User: The target is a DUF192 domain-containing protein from Xanthomonadales.

Target sequence: MRVGGIYRDDQCVVPCVWRAASWWERARGLLGRPALRQGEGLLIEPCASVHTFWMGYPIDLAFLDADDRVVRTCTGVLPWRARASRGACKTLELPVGALEALSLAPGDQCTWQAS

Starting minibinder sequence: SLEARMAELSRSARRVGRNTSGLLRRGAFTPAEMREFARLLGRFRRAAASFHRELVEEGKEDQPFTEEQFRRLSTPFNALRDHVERVVRRAQ

The two are predicted to dock like this:
């Protein structure tokens, strides 16, 4: 797993955001992962649609385009659901409540930087 | 209830993920066990991807699962789980 932060306007808004680095790490995501804590995230790329099958907790989602702009947000996505956004090429998973706490909205530019 | 069974399946899935990660780290799969694991994982991934695509294309993002939809996902998952558990038992 590679780790980094999500930056908006040169400020780190999510300090601990993982990216899968291996085939098993990508596949394991299909089996659900431990719940993300506040300040954590999971960036999935390439990704324009996400399912929460086998998950045991709700999540927040932000869909990002190729320029790292948020094109759609989904709050409180329950387990065993699916979400998608046309025009997205990455998806940022966040703990439930994070989108509201950060006031993260469509149009914001959010860039991942390795730690 | 279906909700309770889905929650139980989610807990089981996390356990399978942990066990598989451990087996891979230790190199504990025999070649035959690894081939079967890959086959079962492929079935599981395809079932999830197919159903995922159906939900997205039909615009059914918020609809609760039916019993049949749950079985479409749980059947391949159970086969994968059973194999991983068998390997765990053999490798202990």
């Amino acid at each position: 797993m590679r780790v980094g932060g999500i930056y908006r306007d040169d400020q780190c808004v999510v300090p601990c955001v993982w990216r899968a680095a291996s085939w098993w790490e990508r596949a394991r995501g299909l089996l659900g992962r431990p719940a993300l804590r506040q300040g954590e995230g999971l960036l999935i790329e390439p990704c324009a649609s996400v399912h929460t099958f086998w998950m045991g907790y709700p999540i927040d989602l932000a869909f990002l385009d190729a320029d790292d702009r948020v094109v759609r947000t989904c709050t409180g996505v329950l387990p065993w659901r699916a979400r998608a956004s046309r025009g997205a090429c990455k998806t940022l998973e966040l703990p439930v409540g994070a989108l509201e706490a950060l006031s993260l909205a469509p149009g914001d530019q959010c860039t991942w930087q390795a730690s | 209830s279906l909700e309770a069974r889905m929650a139980e399946l989610s807990r089981s899935a996390r356990r399978v993920g942990r066990n598989t990660s451990g087996l891979l780290r230790r190199g504990a799969f025999t070649p035959a066990e690894m081939r079967e694991f890959a086959r079962l994982l492929g079935r599981f991934r395809r079932a999830a991807a197919s159903f995922h695509r159906e939900l997205v294309e039909e615009g059914k993002e918020d609809q609760p699962f039916t019993e049949e939809q749950f079985r479409r996902l749980s059947t391949p998952f159970n086969a994968l789980r059973d194999h991983v558990e068998r390997v765990v038992r053999r490798a202990q």

Expert: Every structure and every effect on binding described here is a computed prediction, not a measurement.

User: The first step is E61Q in the binder. Is complex formation favoured or disfavoured?

Expert: Neither; it is predicted to be about the same, so the starting design stays the baseline. The binder's loop residue Glu61 forms salt bridges with target Arg72 and Arg83, plus a backbone hydrogen bond to Arg83. Neutral Gln61 gives these up and rests against target Ala82, which suggests that this charge pairing is dispensable.

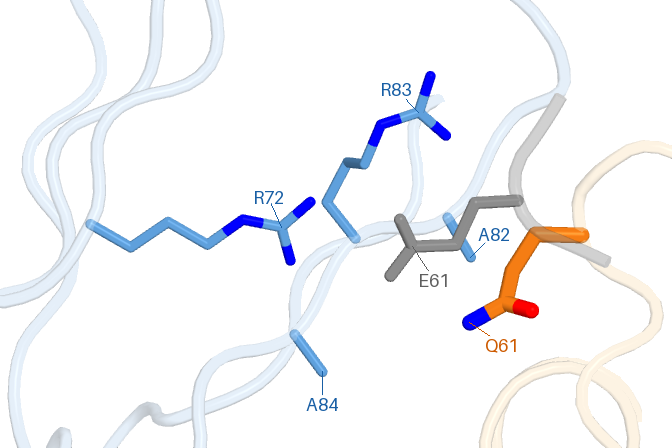
E61Q, with the old side chain in gray, the new one in orange, and target Arg72, Ala82, Arg83 and Ala84 in blue. The close-ups each come from a single predicted structure, whose polar contacts are dashed; the text counts only contacts that most of the models share.

User: Is the variant with G17V and F44V a weaker or stronger partner?

Expert: Much weaker, the prediction says. In the baseline, Gly17 in helix 1 only grazes the target, while Phe44 in helix 2 lies against target Leu30, Leu31 and Trp54. The variant adds bulk at one site and removes it at the other. It cannot be placed reliably on the target, so contacts cannot show which replacement is responsible.

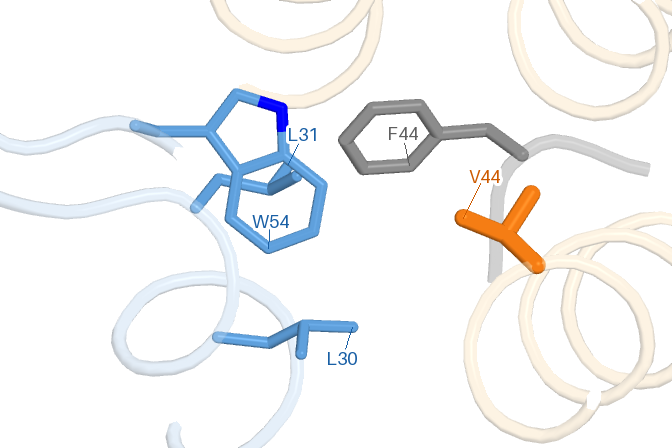
F44V beside target Leu30, Leu31 and Trp54.

User: In which direction do S21D and H52A push binding?

Expert: Nowhere much; predicted binding stays put. Binder Ser21 hydrogen-bonds to target Trp24 and Arg28, whereas Asp21 finds no lasting partner. Binder His52 hydrogen-bonds to target Ser49 and lies along its strand, whereas little Ala52 reaches only target Phe53. The binder shifts, and fresh contacts with target Trp23, Arg26 and Ala27 may compensate.

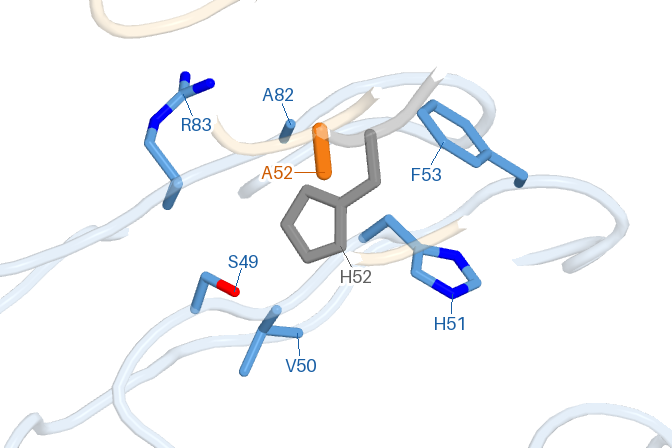
H52A with target Ser49, Val50, His51, Phe53 and Ala82.

User: Determine whether M6F with S21V retains, exceeds or falls short of the baseline's binding.

Expert: It falls far short in the prediction. In binder helix 1, Met6 leans on target Trp80 and Ser21 supplies hydrogen bonds. Phenylalanine is more rigid than methionine, and valine lacks serine's hydroxyl. Either could matter, but there is no dependable model of this complex to decide between them.

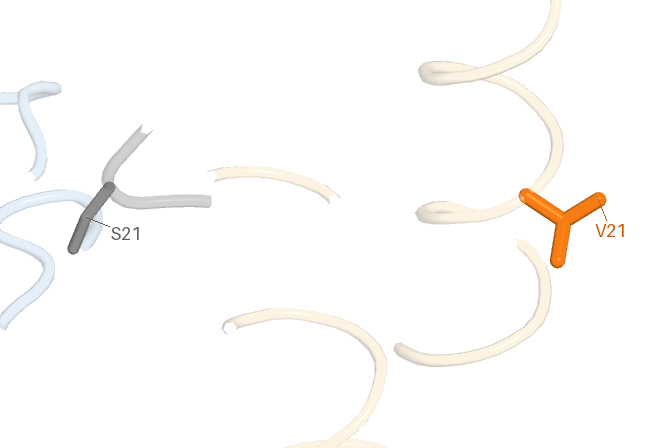
S21V, with the old binder laid onto the new pose and no target residue near enough to draw.

User: Would L24Y with L73K be expected to raise or lower binding?

Expert: Neither; it is expected to stay about level. Binder Leu24 touches target Trp23 and Trp24, and Tyr24 keeps only Trp24. In binder helix 3, Lys73 keeps the leucine's contacts with target Phe53 and Trp54 but loses Trp80. Lysine's long hydrocarbon stem may partly stand in for leucine.

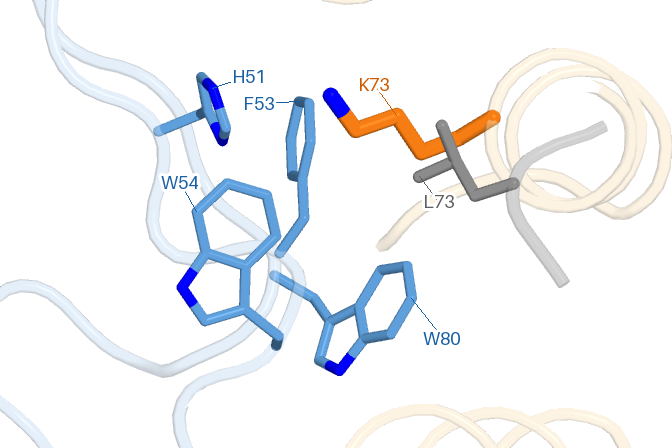
L73K among target His51, Phe53, Trp54 and Trp80.

User: Does the R14I variant gain or lose affinity?

Expert: Neither; computed affinity is conserved. Arg14, in binder helix 1, merely brushes target Leu31, Arg33 and Pro34. Ile14 settles against target Gly32 and Arg33, but this peripheral contact seems to add little.

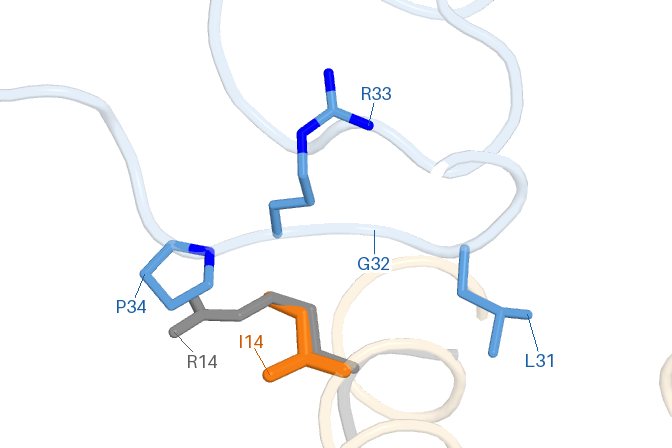
R14I near target Leu31, Gly32, Arg33 and Pro34.

User: Do D62E and F65P together favour or disfavour the complex?

Expert: Predicted formation is essentially unaffected. Both sit in the binder loop before helix 3. Glu62 preserves the aspartate's salt bridge to target Arg83 and adds a backbone hydrogen bond to Arg81, although binder Glu61 loses its own bridge to Arg83. Pro65 retains the phenylalanine's contact with target Trp80 but not Phe53. Gains and losses may cancel.

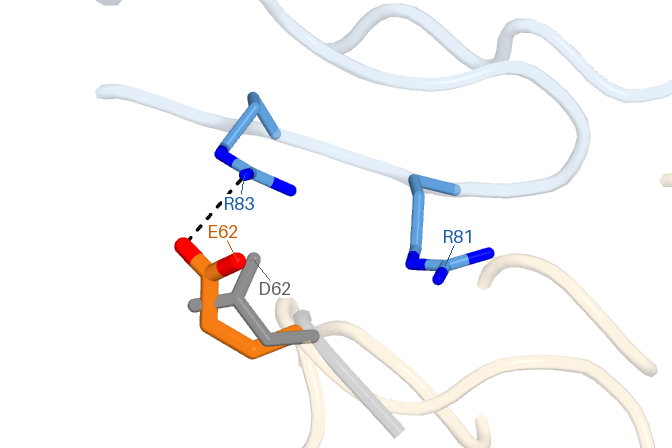
D62E with target Arg81 and Arg83.

User: Is the R45H variant a weaker or stronger partner?

Expert: Apparently neither, as modelled. Arg45 in binder helix 2 lies against target Leu30, while the shorter histidine makes no consistent contact. Binder Leu24 also slips off target Trp23. Neither contact looks essential.

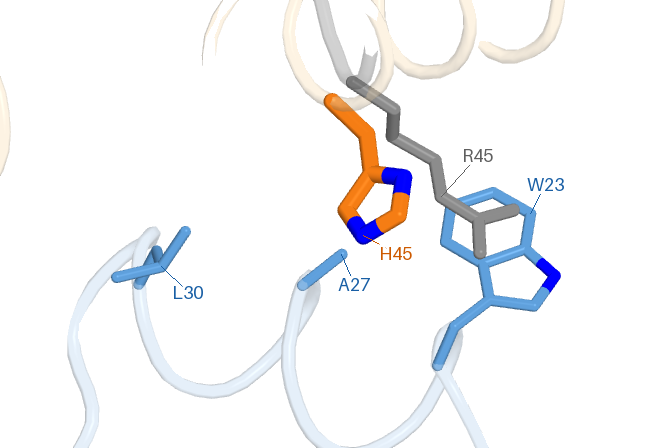
R45H with target Trp23, Ala27 and Leu30.

User: Which way do L9W and L55V move binding?

Expert: Predicted binding hardly moves, so the baseline is still the starting design. In binder helix 1, Trp9 meets target Trp54 and Trp80 just as Leu9 does. In helix 2, the shorter Val55 loses the leucine's reach to target Phe53 and Ala82. A larger ring at position 9 brings no net benefit in this pairing.

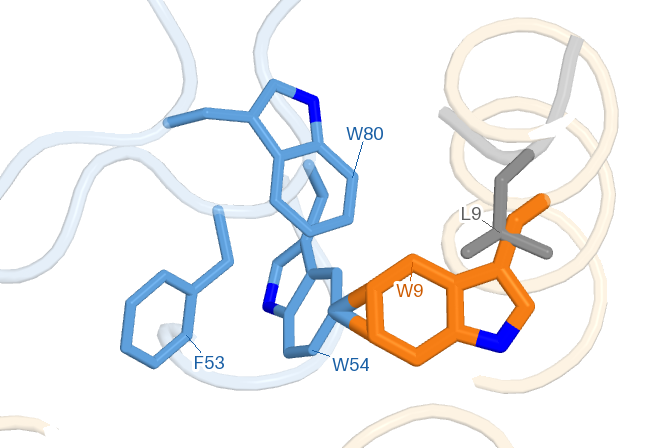
L9W with target Phe53, Trp54 and Trp80.

User: Does L9Q retain, exceed or fall short of the baseline's binding?

Expert: It exceeds it by a large predicted margin and becomes the baseline. Where binder Leu9 offers only nonpolar contact with target Trp54 and Trp80, Gln9 hydrogen-bonds to Trp54 while staying against Trp80. Binder Arg14 also picks up target Gly32. The likely lesson is that an aromatic patch still has polar atoms, which a well-placed amide can satisfy.

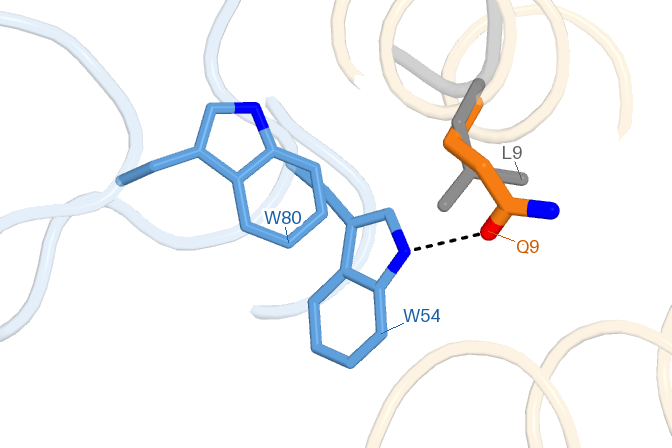
L9Q beside target Trp54 and Trp80.

User: Relative to this baseline, would Q9F with F65P raise or lower binding?

Expert: Lower it sharply, by the prediction. Binder Phe9 touches target Trp54 and Trp80 but cannot make glutamine's hydrogen bond, and Pro65 again gives up target Phe53. Binder Ser10 also loses its hydrogen bonds to target Trp80 and the Met55 backbone. Since F65P is tolerated alongside D62E, suspicion falls on Q9F, though this step does not isolate it.

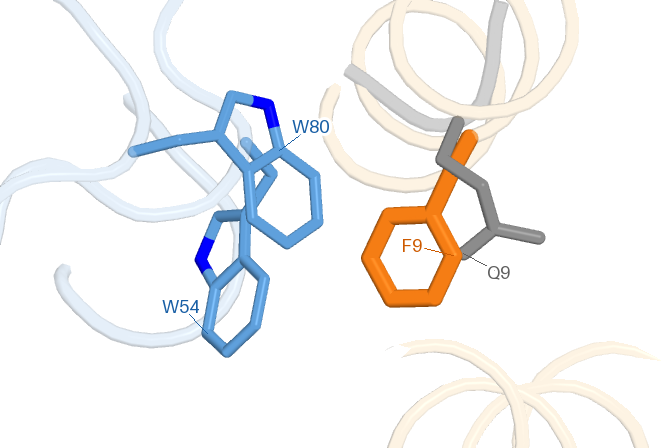
Q9F beside target Trp54 and Trp80.

User: Explain whether R18L gains or loses affinity.

Expert: Neither; modelled affinity holds. Arginine and leucine at this spot in binder helix 1 both only skim target Arg28, so the side chain probably has little to act on. Binder Arg14 loses touch with target Gly32 at no evident cost.

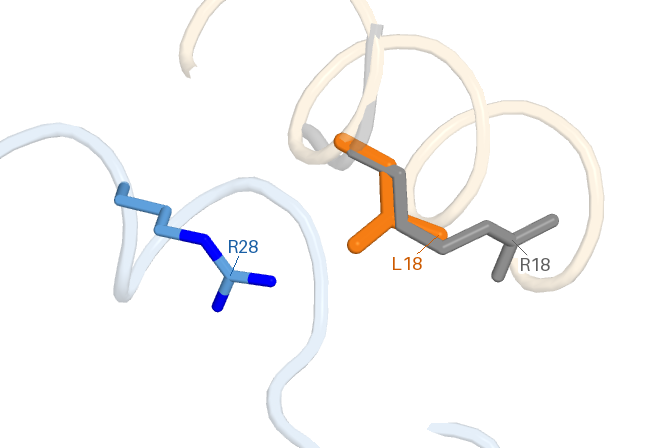
R18L near target Arg28.

User: Is complex formation favoured or disfavoured by M6L?

Expert: Neither, in the prediction, and the baseline keeps Met6. Binder Leu6 covers target Trp80 as methionine does and adds a backbone hydrogen bond to it. Either aliphatic side chain seems adequate against that ring.

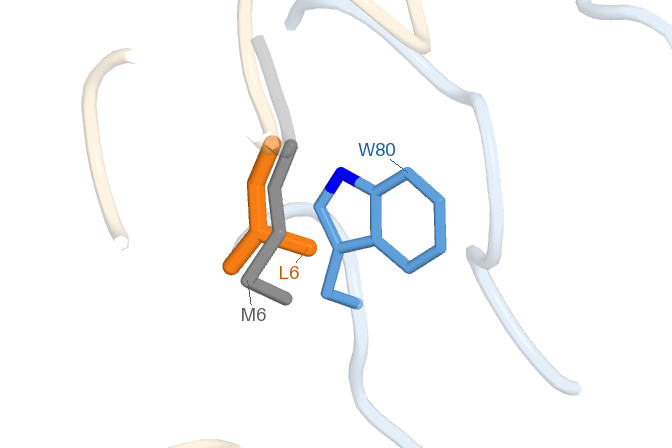
M6L beside target Trp80.

User: Do A13E and E61D make a weaker or stronger partner?

Expert: A far weaker one is predicted, with no trustworthy bound arrangement. Ala13 in binder helix 1 nestles against target Leu31 and Trp54, where a larger, charged glutamate would plausibly fit badly. Asp61 keeps the binder loop's charge but shortens its reach toward target Arg72 and Arg83. The tolerance of E61Q points toward A13E as the cause, without proving it.

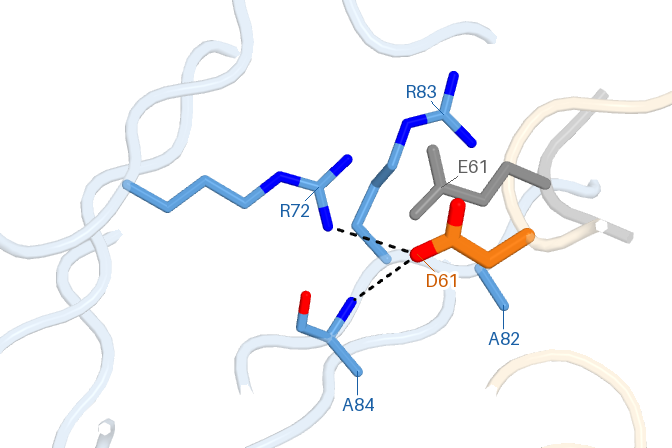
E61D with target Arg72, Ala82, Arg83 and Ala84.

User: In which direction do F44V and H52L push binding?

Expert: Upward, as computed, and both join Gln9 in the baseline. Binder Val44 keeps target Trp54 but loses the phenylalanine's contacts with Leu30 and Leu31. Binder Leu52 gives up histidine's hydrogen bond to target Ser49 and its contact with Phe53, lying against Ser49, Val50, His51 and Ala82. Binder Ala48 gains contact with target His51 and Phe53, and binder Met6 gains a backbone hydrogen bond to target Trp80. Swapping rings for aliphatic side chains may seat helix 2 better, but the credit belongs to the pair.

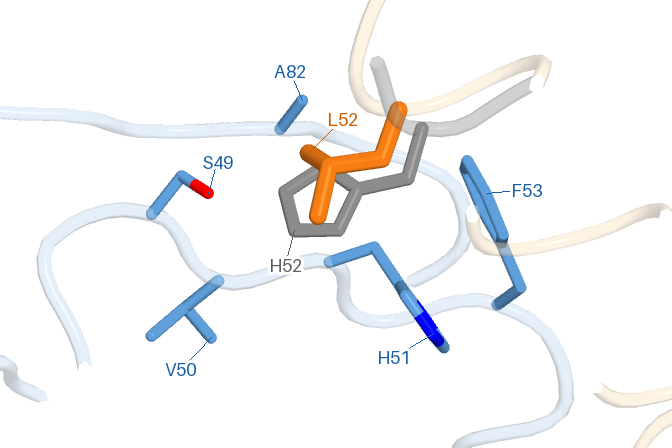
H52L with target Ser49, Val50, His51, Phe53 and Ala82.

User: Determine whether G17V with F51V retains, exceeds or falls short of the baseline's binding.

Expert: It is predicted to exceed it, and both replacements are carried forward. Binder Gly17 scarcely reaches target Leu31, whereas Val17 rests against Arg28 and Leu31, plausibly filling a gap. In binder helix 2, Val51 maintains the phenylalanine's contact with target Phe53. Binder Leu24, Val44 and Leu52 gain target Trp23, Leu30 and Phe53 respectively, while some contacts go, including the backbone hydrogen bond from binder Met6.

This design contains G17V and F44V, the pair that fares so poorly in the starting sequence. Their effect evidently depends on the surrounding residues.

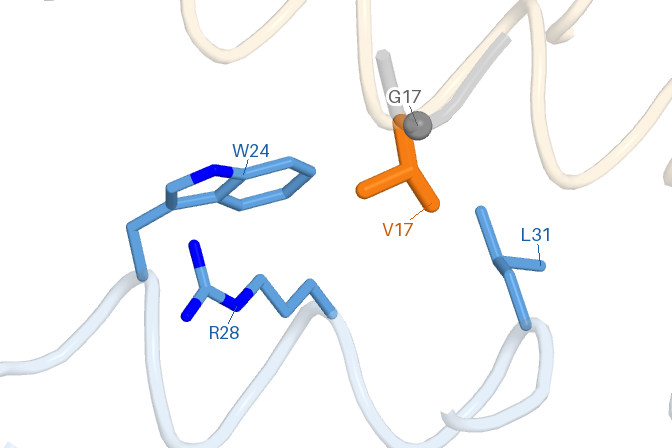
G17V with target Trp24, Arg28 and Leu31.

User: Would Q9H be expected to raise or lower binding?

Expert: It is expected to lower it greatly, so Gln9 stays. The binder's glutamine hydrogen-bonds to target Trp54 and touches Trp80, while the histidine variant yields no convincing complex to inspect. Histidine can also form hydrogen bonds, so the flexible amide's reach and geometry may matter more than polarity alone.

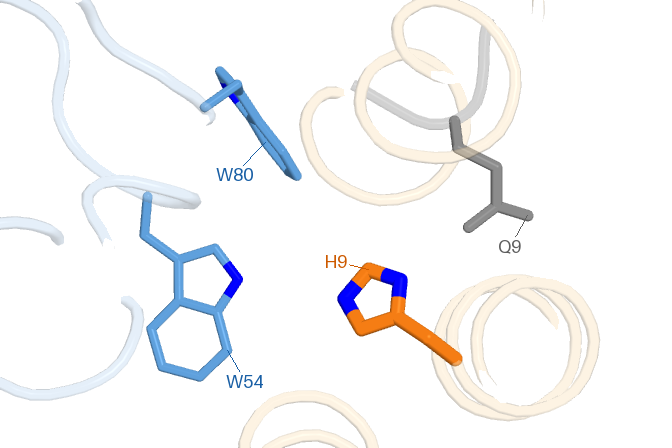
Q9H near target Trp54 and Trp80, with the old binder laid onto the new pose.

User: Which design comes out best overall?

Expert: The one carrying L9Q, G17V, F44V, F51V and H52L, which has a confidently modelled interface and is predicted to bind far better than the start.

Its sequence: SLEARMAEQSRSARRVVRNTSGLLRRGAFTPAEMREFARLLGRVRRAAASVLRELVEEGKEDQPFTEEQFRRLSTPFNALRDHVERVVRRAQ

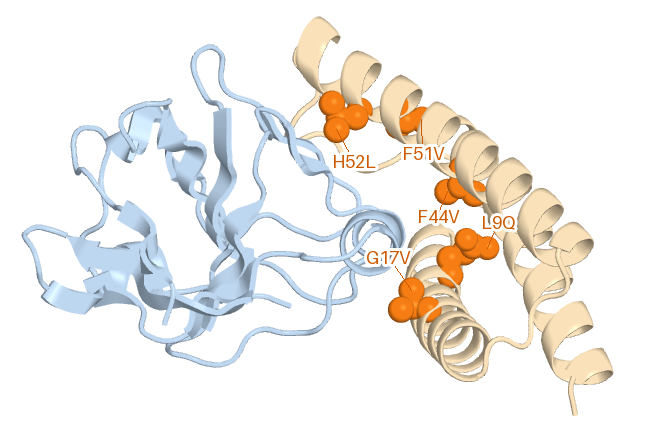
The whole final complex, with the target in pale blue, the binder in pale orange and the side chains that differ from the start as orange spheres.

User: What does this target want from a binder?

Expert: The predictions favour a largely nonpolar face with precisely placed hydrogen bonds. The clearest preference is glutamine at binder position 9, bonding to target Trp54. Beside it, binder Ser10 bonds to target Trp80 and the backbone of Trp54 and Met55. Binder Met6, Phe65, Phe70, Leu73 and Phe77 surround the target's aromatic patch of Phe53, Trp54 and Trp80, while binder Thr20, Ser21, Leu24, Met34 and Phe37 cover the region of target Trp23 and Trp24.

Aliphatic side chains are favoured as a set, with valine at binder positions 17, 44 and 51 and leucine at 52. Binder positions 14, 18 and 45 look permissive, and the loop's salt bridges from Glu61 appear optional.

The predictions argue against histidine at binder position 9 and, less certainly because they come in pairs, against Q9F, A13E with E61D, and M6F with S21V. They also caution against adding the valines at 17 and 44 without the accompanying replacements.